Fitting a nanobody to a Melioribacter DjlA domain protein

The surface this nanobody covers is largely helical, a patch of hydrophobic side chains bordered by charged and polar ones. It belongs to the co-chaperone DjlA N-terminal domain-containing protein of Melioribacter. All structures and binding effects described here are computed, and none comes from experiment.

The target sequence, which may be one domain of the protein: MELSLIDRSNYLKGILILIGKDKKLSIKEKNMFKSLGKALGFGEEFCEEVMEDLLENEYLIEEPPRFEKKEIAKLFFKDGLKLALSDGDIHLYELNWLNLVAEKNELDKEWRLYTYNNFKEYYNGFDGNFEIEKILSHQT

The starting nanobody, 116 residues long: EVQLQASGGGLVQAGGSLRLSCAASRSIESLIRMGWYRQAPGKQRELVASISVIEILKYPDSVKGRFAISRDNAENTVYLQMNSLKPEDTAVYYCNTITLDGESFWGQGTQVTVSS

In silico complex, binder last:
Amino acid sequence: MELSLIDRSNYLKGILILIGKDKKLSIKEKNMFKSLGKALGFGEEFCEEVMEDLLENEYLIEEPPRFEKKEIAKLFFKDGLKLALSDGDIHLYELNWLNLVAEKNELDKEWRLYTYNNFKEYYNGFDGNFEIEKILSHQT
Amino acid sequence: EVQLQASGGGLVQAGGSLRLSCAASRSIESLIRMGWYRQAPGKQRELVASISVIEILKYPDSVKGRFAISRDNAENTVYLQMNSLKPEDTAVYYCNTITLDGESFWGQGTQVTVSS
């Protein structure tokens, strides 16, 4: 599955909104965000810039992104859970954001509940791998 | 390589408006950041407005609320709407872009002169 620049941009934006809702980014969240950005093909300097801009930018409209395919939105939900659970239990505003994006992409509620419960039961911290990396391919 | 053509500058009275255009030689959907900078005589070039591919907008306090950056992907063009212009806005305005590979390209400047 190829990931367009638009989908990659929406993916990164959606994760940035998730981790930045309270205008506070932990060192762990910053490092995970930069690693995600690198996997999506964005440079580290760009990722640092947009994190700084988010903390200073009053204009960011938090519209849930729509991805080209539901499969991408499912990966987003899972990667969002990895980030939100990285420091312990998920905050309500983070879960609400993930659900808004899932609804925008028509993801089944039962699938969301199963996925959330599975992550909570088995997820024991970020292992360095993002779900989106499972479908990333090198383009020629 | 991206070629940028800036236009729309001119002379305007204080309180007036101008709209700058920056046409790109390739689709602006392939660019991760587009921005406008300005440089007055004897001063360093400074950021005036930027828009990222993730649609975060950035403005310094000196122009916030008066200037607006936008893009038109169909026209491969980035715009700077400048309202409530002041004499201190007088400068040469440059558009800039950054590609996904991290390369930076600059357009030729367009002069904006605001008379009191």

The binder's second complementarity-determining loop, CDR2, supplies most of the starting interface through residues 52 to 59. Ile32 and Arg33 in CDR1, Leu100 in CDR3 and Lys64 in the framework add to it. Each variant is made from, and compared with, the best design so far, called the working design.

The first variant combines Ser52Trp and Ile54Trp. Ser52 rests on target Phe46, and Ile54 lies against target Ser9, Lys13 and Val50. According to the prediction, the pair makes the binder far worse at holding the target. No reliable bound structure emerges, perhaps because two indole rings need more room than this surface offers.

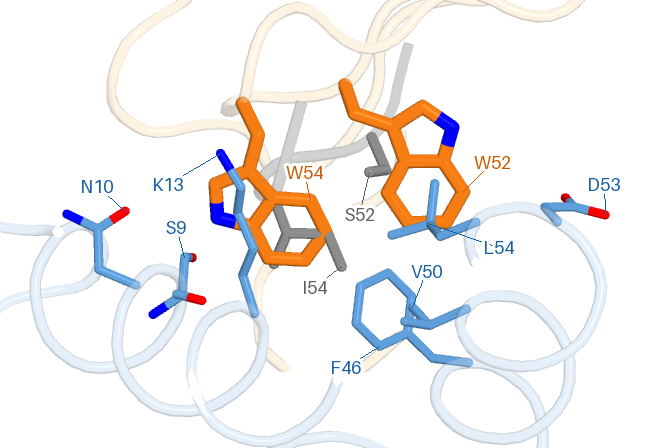
Ser52Trp and Ile54Trp, with old side chains in gray, new ones in orange and target residues, including Lys13, Phe46 and Val50, in blue. Here and below, any dashes link polar atoms that lie close in one sampled model; some don't hold up in repeat predictions, and the text doesn't count them.

Ile54Leu alters the same contact with target Ser9, Lys13 and Val50, while Tyr59Asp replaces a ring that meets the target's own Tyr59. With these changes, binding is expected to stay about flat, and neither is kept. Leu54 adds target Leu12, Phe46 and a backbone hydrogen bond to Lys13, but Asp59 finds no lasting partner and binder Lys64 leaves target Tyr59. The gains and losses may cancel.

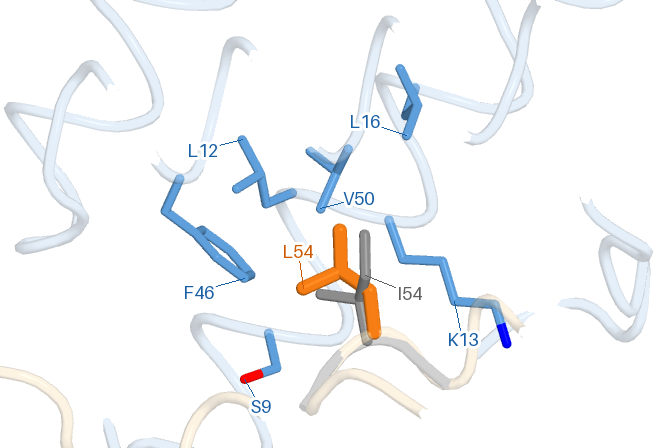
Ile54Leu among target Ser9, Leu12, Lys13, Phe46 and Val50.

Ile32Ser and Ile56Ala shorten two side chains, the first touching target Phe46 and the second target Val50, Asp53 and Asn57. The computed direction of binding is downward. The binder's placement becomes uncertain, and lost hydrophobic surface is a plausible cause.

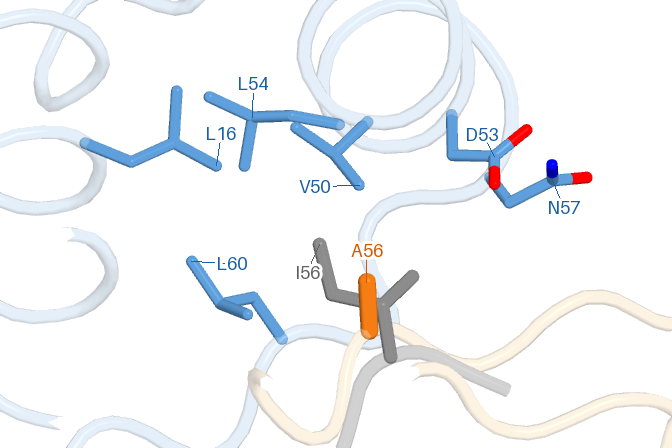
Ile56Ala near target Val50, Asp53 and Asn57.

Ile32Trp enlarges the residue on target Phe46, and Glu55Trp replaces the salt-bridge partner of target Lys13. Introduced into the working design, they produce a large loss in predicted binding. Without a dependable model of the complex, crowding and the missing negative charge both remain possible reasons.

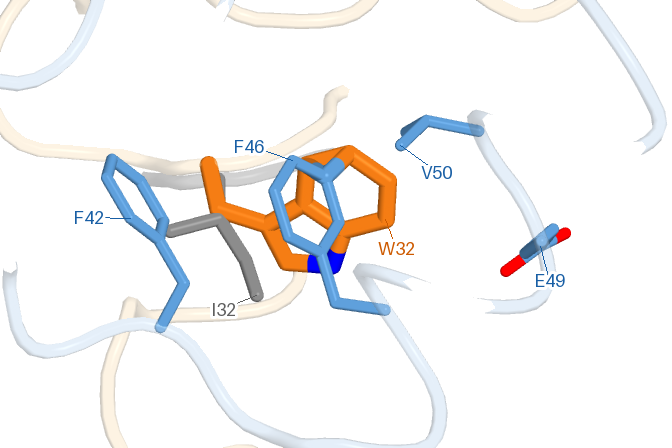
Ile32Trp beside target Phe42, Phe46, Glu49 and Val50.

Ile32Gly removes the side chain on target Phe46, and Ile54Pro changes the one against target Ser9, Lys13 and Val50. Grafting them onto the working design loosens its modelled grip. The new contacts cannot be assigned, but glycine frees a backbone and proline constrains it, so either could disturb its loop.

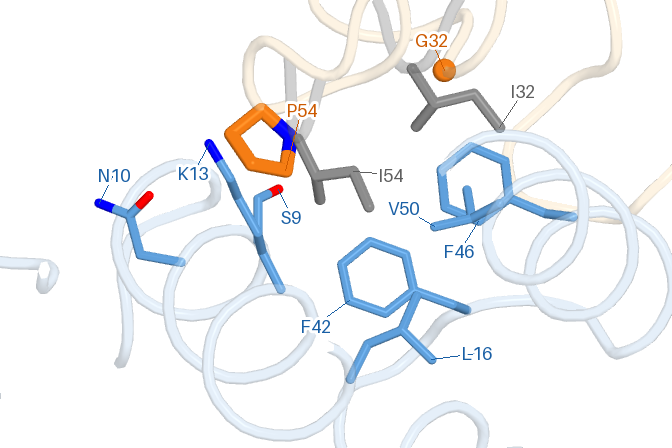
Ile32Gly and Ile54Pro with target Ser9, Lys13, Phe46 and Val50.

Ile32Phe and Ser52His put rings at two positions that both touch target Phe46. The prediction is a binder that holds the target less well. No clear binding arrangement appears, possibly because the rings compete for space.

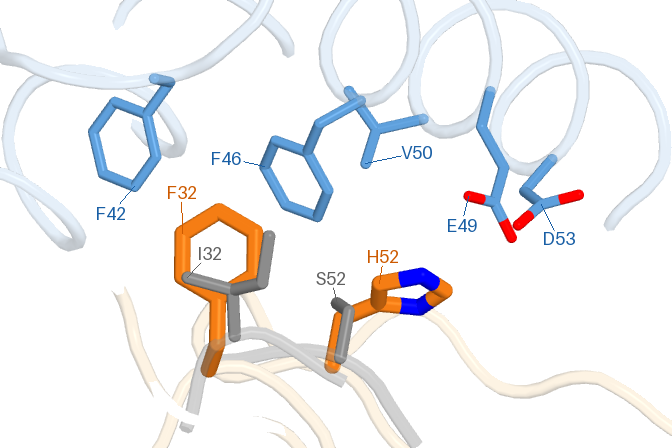
Ile32Phe and Ser52His near target Phe42, Phe46 and Val50.

Ile32Ser, at the contact with target Phe46, is next paired with Ile56Asn, at the contact with target Val50, Asp53 and Asn57. If both are applied, binding is expected to go down. The complex is again poorly defined. Both variants containing Ser32 lose ground, which casts suspicion on it without separating it from the changes at 56.

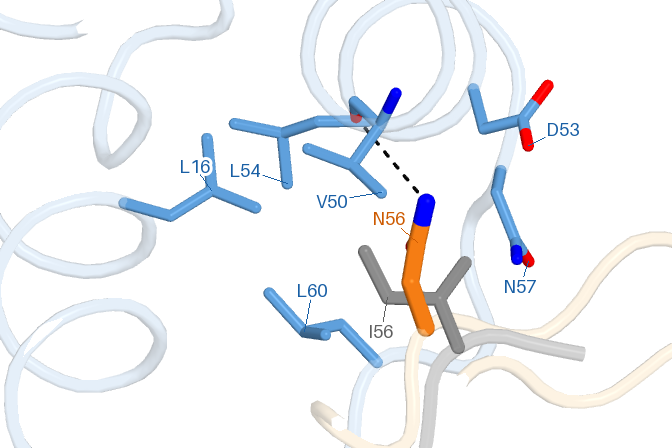
Ile56Asn facing target Val50, Asp53, Asn57 and Leu60.

Val53Arg replaces a residue on target Ser9, and Leu100Tyr one on target Phe42. Predicted binding moves sharply downward. There are no trustworthy contacts to inspect, though a long, charged arginine may be ill suited to the nearby hydrophobic side chains.

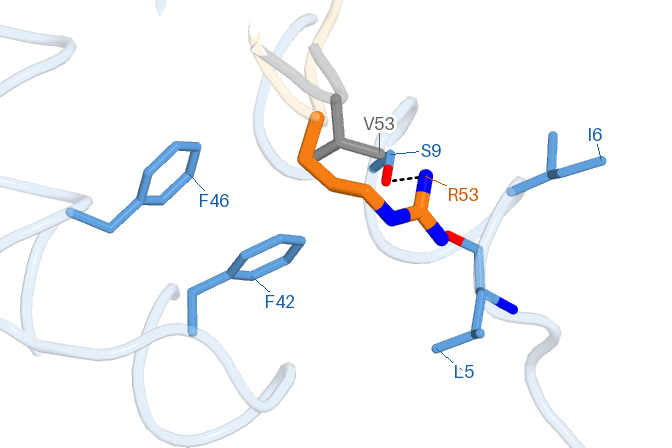
Val53Arg with target Leu5, Ser9, Phe42 and Phe46.

Ile54Thr brings a hydroxyl to the site against target Ser9, Lys13 and Val50, while Leu57Asn changes a residue that makes a backbone hydrogen bond to target Asn57. Together they produce a large loss in computed binding. The binder cannot be placed with confidence; burying a polar group at 54 may be part of the cost.

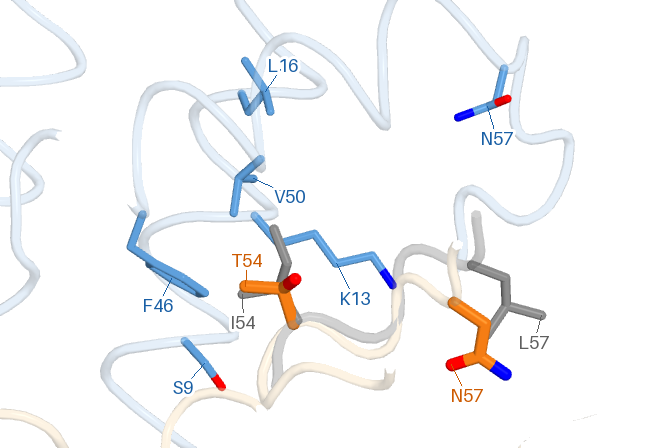
Ile54Thr and Leu57Asn near target Lys13, Val50 and Asn57.

Ile54Trp is now joined by Tyr59Leu, altering the contacts with target Ser9, Lys13 and Val50 and with target Tyr59, respectively. The pair weakens the predicted grip. As with the earlier Trp54 variant, no convincing complex forms in the model, consistent with a size limit at 54, although the lost tyrosine may also matter.

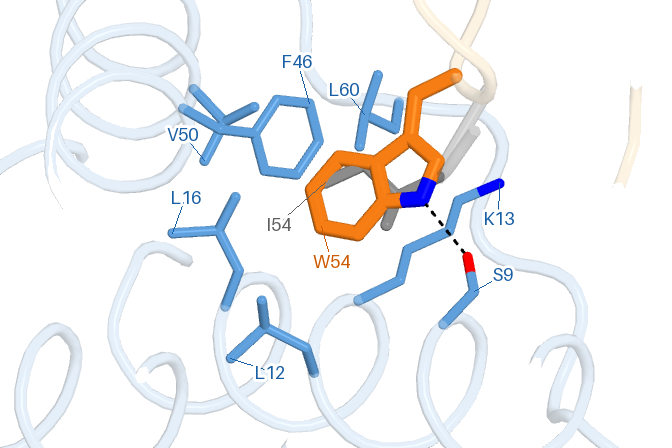
Ile54Trp among target Leu12, Lys13, Leu16, Phe46 and Val50.

Glu29Gln neutralizes a CDR1 residue that only grazes target Leu5, and Ile54Val trims one carbon from the side chain on target Ser9, Lys13 and Val50. According to the prediction, the binder now holds the target better, and this variant replaces the starting sequence as the working design. Gln29 meets target Ile6, Val54 sits against target Leu12, Lys13, Phe46 and Val50, and binder Ile56 reaches target Leu60. Valine may let the loop settle more snugly, but either change could supply the gain.

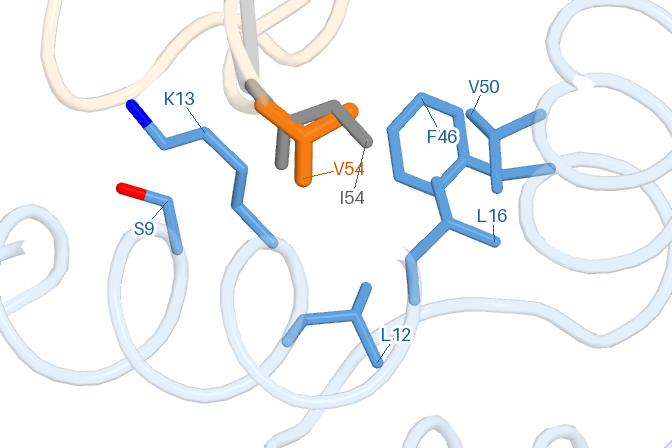
Ile54Val with target Leu12, Lys13, Phe46 and Val50.

Gln29Ile changes the new contact with target Ile6, and Glu55Asp shortens the acid paired with target Lys13. Binding is expected to stay about level, so the working design stands. Ile29 touches target Leu5 and Ile6, and Asp55 keeps the salt bridge while also lying against Lys13. These additions may be offset as Val54 loses target Phe46 and Ile56 loses target Leu60.

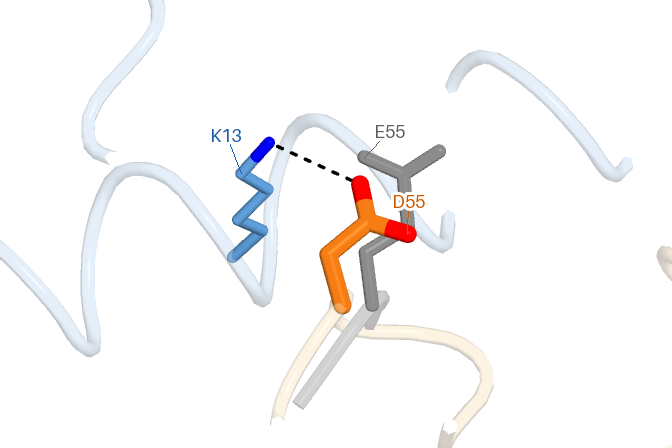
Glu55Asp beside target Lys13.

Ser30Ile enlarges a CDR1 residue that just brushes target Leu5, and Val53Asn puts an amide where valine touches target Ser9 and Phe46. The computed trend in binding is downward. Ile30 does reach Leu5, and Asn53 keeps both neighbors and hydrogen bonds to Ser9, but Val54 loses target Phe46. The added contacts do not explain the result; stripping water from the amide may cost more than its hydrogen bond repays.

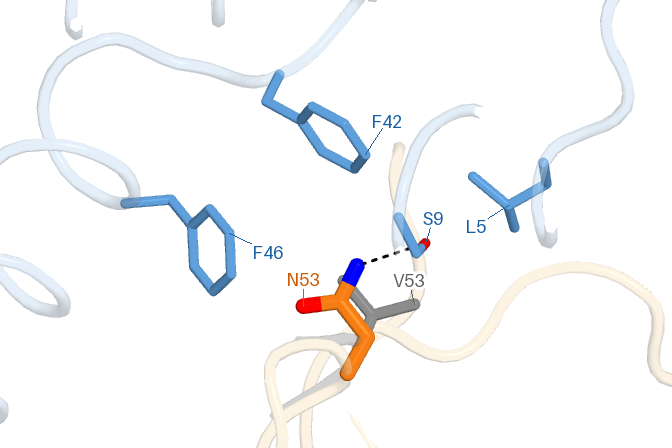
Val53Asn near target Leu5, Ser9, Phe42 and Phe46.

Ile32Leu reshapes the residue now on target Phe42 and Phe46, while Ile56Ser shrinks the one on target Val50, Asp53 and Leu60. In the working design they produce a gain in predicted binding, and both are carried forward. Leu32 retains both phenylalanines, and Ser56 still touches Val50 while hydrogen bonding to Asp53. Binder Tyr59 gains a backbone hydrogen bond to target Asn57, although binder Lys58 gives up its salt bridge to Asp53. A small residue is thus acceptable at 56, at least when it offers a hydroxyl and position 32 stays aliphatic.

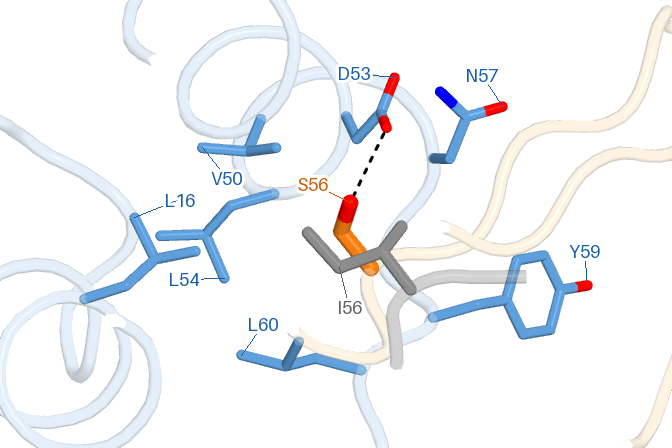
Ile56Ser facing target Val50, Asp53, Asn57 and Leu60.

Val54Ile restores the original residue where valine meets target Leu12, Lys13, Phe46 and Val50. It comes with Glu55Asp, whose glutamate pairs with target Lys13 and touches target Ile61. Grafting these on leaves the modelled grip essentially unchanged, and the variant is set aside. Ile54 trades Leu12 for Ser9 on the target and Asp55 keeps both partners, suggesting that the swaps are nearly equivalent here.

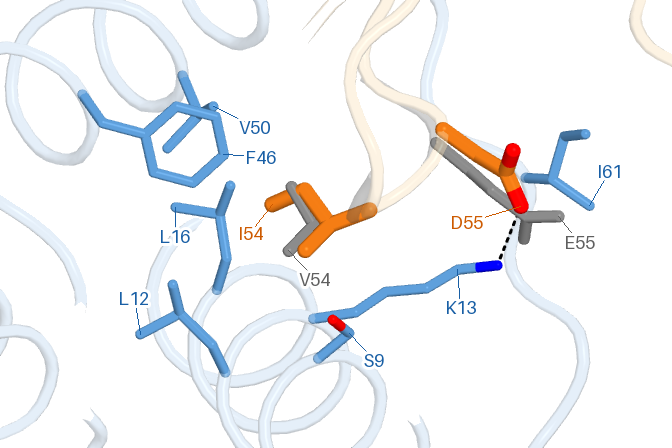
Val54Ile and Glu55Asp with target Ser9, Leu12, Lys13 and Ile61.

Leu32Tyr replaces the leucine on target Phe42 and Phe46, and Leu100Met the one now on target Leu5. The prediction makes this binder worse at holding the target. Tyr32 keeps both contacts and Met100 adds Phe42 to Leu5, so the contacts give no clear explanation. Still, every variant with an aromatic residue at 32 has fared poorly.

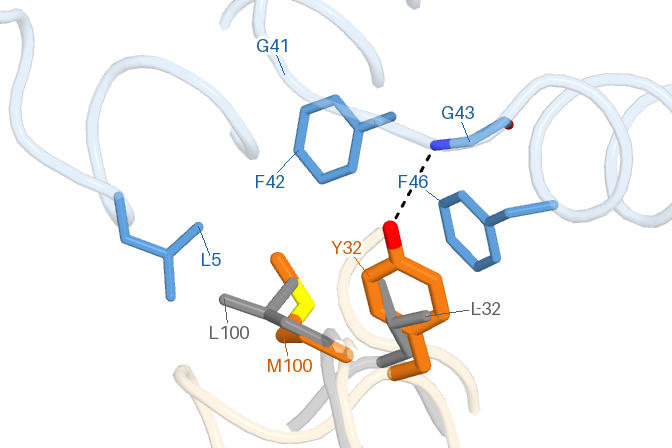
Leu32Tyr and Leu100Met near target Leu5, Phe42 and Phe46.

Val54Met lengthens the side chain against target Leu12, Lys13, Phe46 and Val50, and Lys58Tyr replaces a residue in slight contact with target Asp53 and Asn57. With both applied, binding is expected to fall. Met54 adds target Ser9, Tyr58 makes no consistent contact, and the binder shifts. Despite some new contacts, its Arg33 and Glu55 lose their salt bridges to target Asp53 and Lys13, and its Val53 leaves target Phe46. The longer methionine may push the loop out of position.

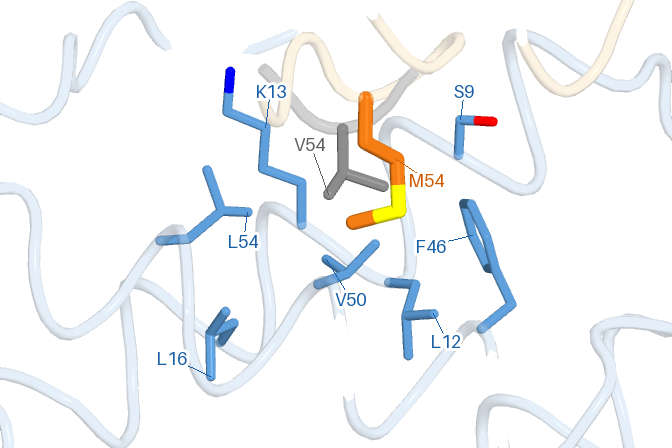
Val54Met among target Ser9, Leu12, Lys13, Phe46 and Val50.

Val53Ile adds a carbon to the residue on target Ser9 and Phe46, and Glu55Asp shortens the one on target Lys13 and Ile61. Predicted binding moves sharply upward, and this becomes the working design. Ile53 keeps its neighbors and extends to target Leu5, while Asp55 preserves the salt bridge and lies against both Lys13 and Ile61. Since two earlier variants with Asp55 were about neutral, fuller packing by Ile53 is a plausible reason, though neither change is tested alone.

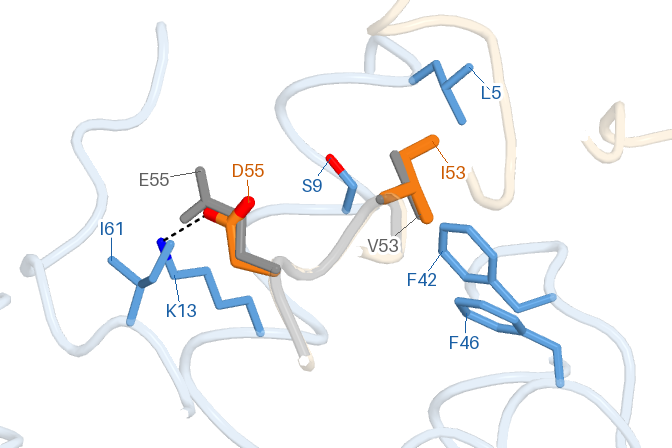
Val53Ile and Glu55Asp with target Leu5, Ser9, Lys13, Phe46 and Ile61.

This last variant is the best overall, with a confidently modelled interface and far better predicted binding than the start. It carries Glu29Gln, Ile32Leu, Val53Ile, Ile54Val, Glu55Asp and Ile56Ser.

Its sequence: EVQLQASGGGLVQAGGSLRLSCAASRSIQSLLRMGWYRQAPGKQRELVASISIVDSLKYPDSVKGRFAISRDNAENTVYLQMNSLKPEDTAVYYCNTITLDGESFWGQGTQVTVSS

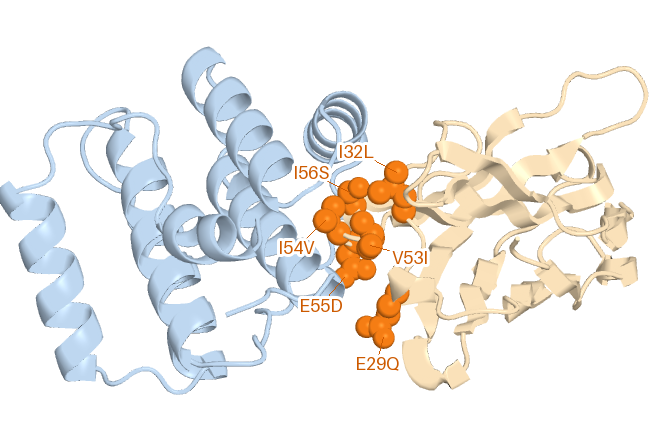
The final complex, with the target in pale blue, the binder in pale orange and side chains that differ from the start as orange spheres.

The predictions favor a binder that covers target Phe46 and its neighbors with modest aliphatic side chains: leucine or isoleucine at 32, isoleucine at 53, and valine or isoleucine at 54, alongside a small serine at 52. Around this center they favor an acid at 55 for target Lys13 and a serine hydroxyl at 56 for target Asp53, which also pairs with binder Arg33. At the edges, binder Gln29 and Leu100 cover target Ile6 and Leu5, while binder Leu57, Tyr59 and Lys64 gather around target Tyr59.

Because the changes come in pairs, what to avoid at each position is an inference. The predictions disfavor variants with aromatic or very small residues at 32, rings at 52, polar or charged residues at 53, and tryptophan, methionine, proline or threonine at 54. On this surface they favor small adjustments of shape that preserve the hydrophobic center and the salt bridge to target Lys13.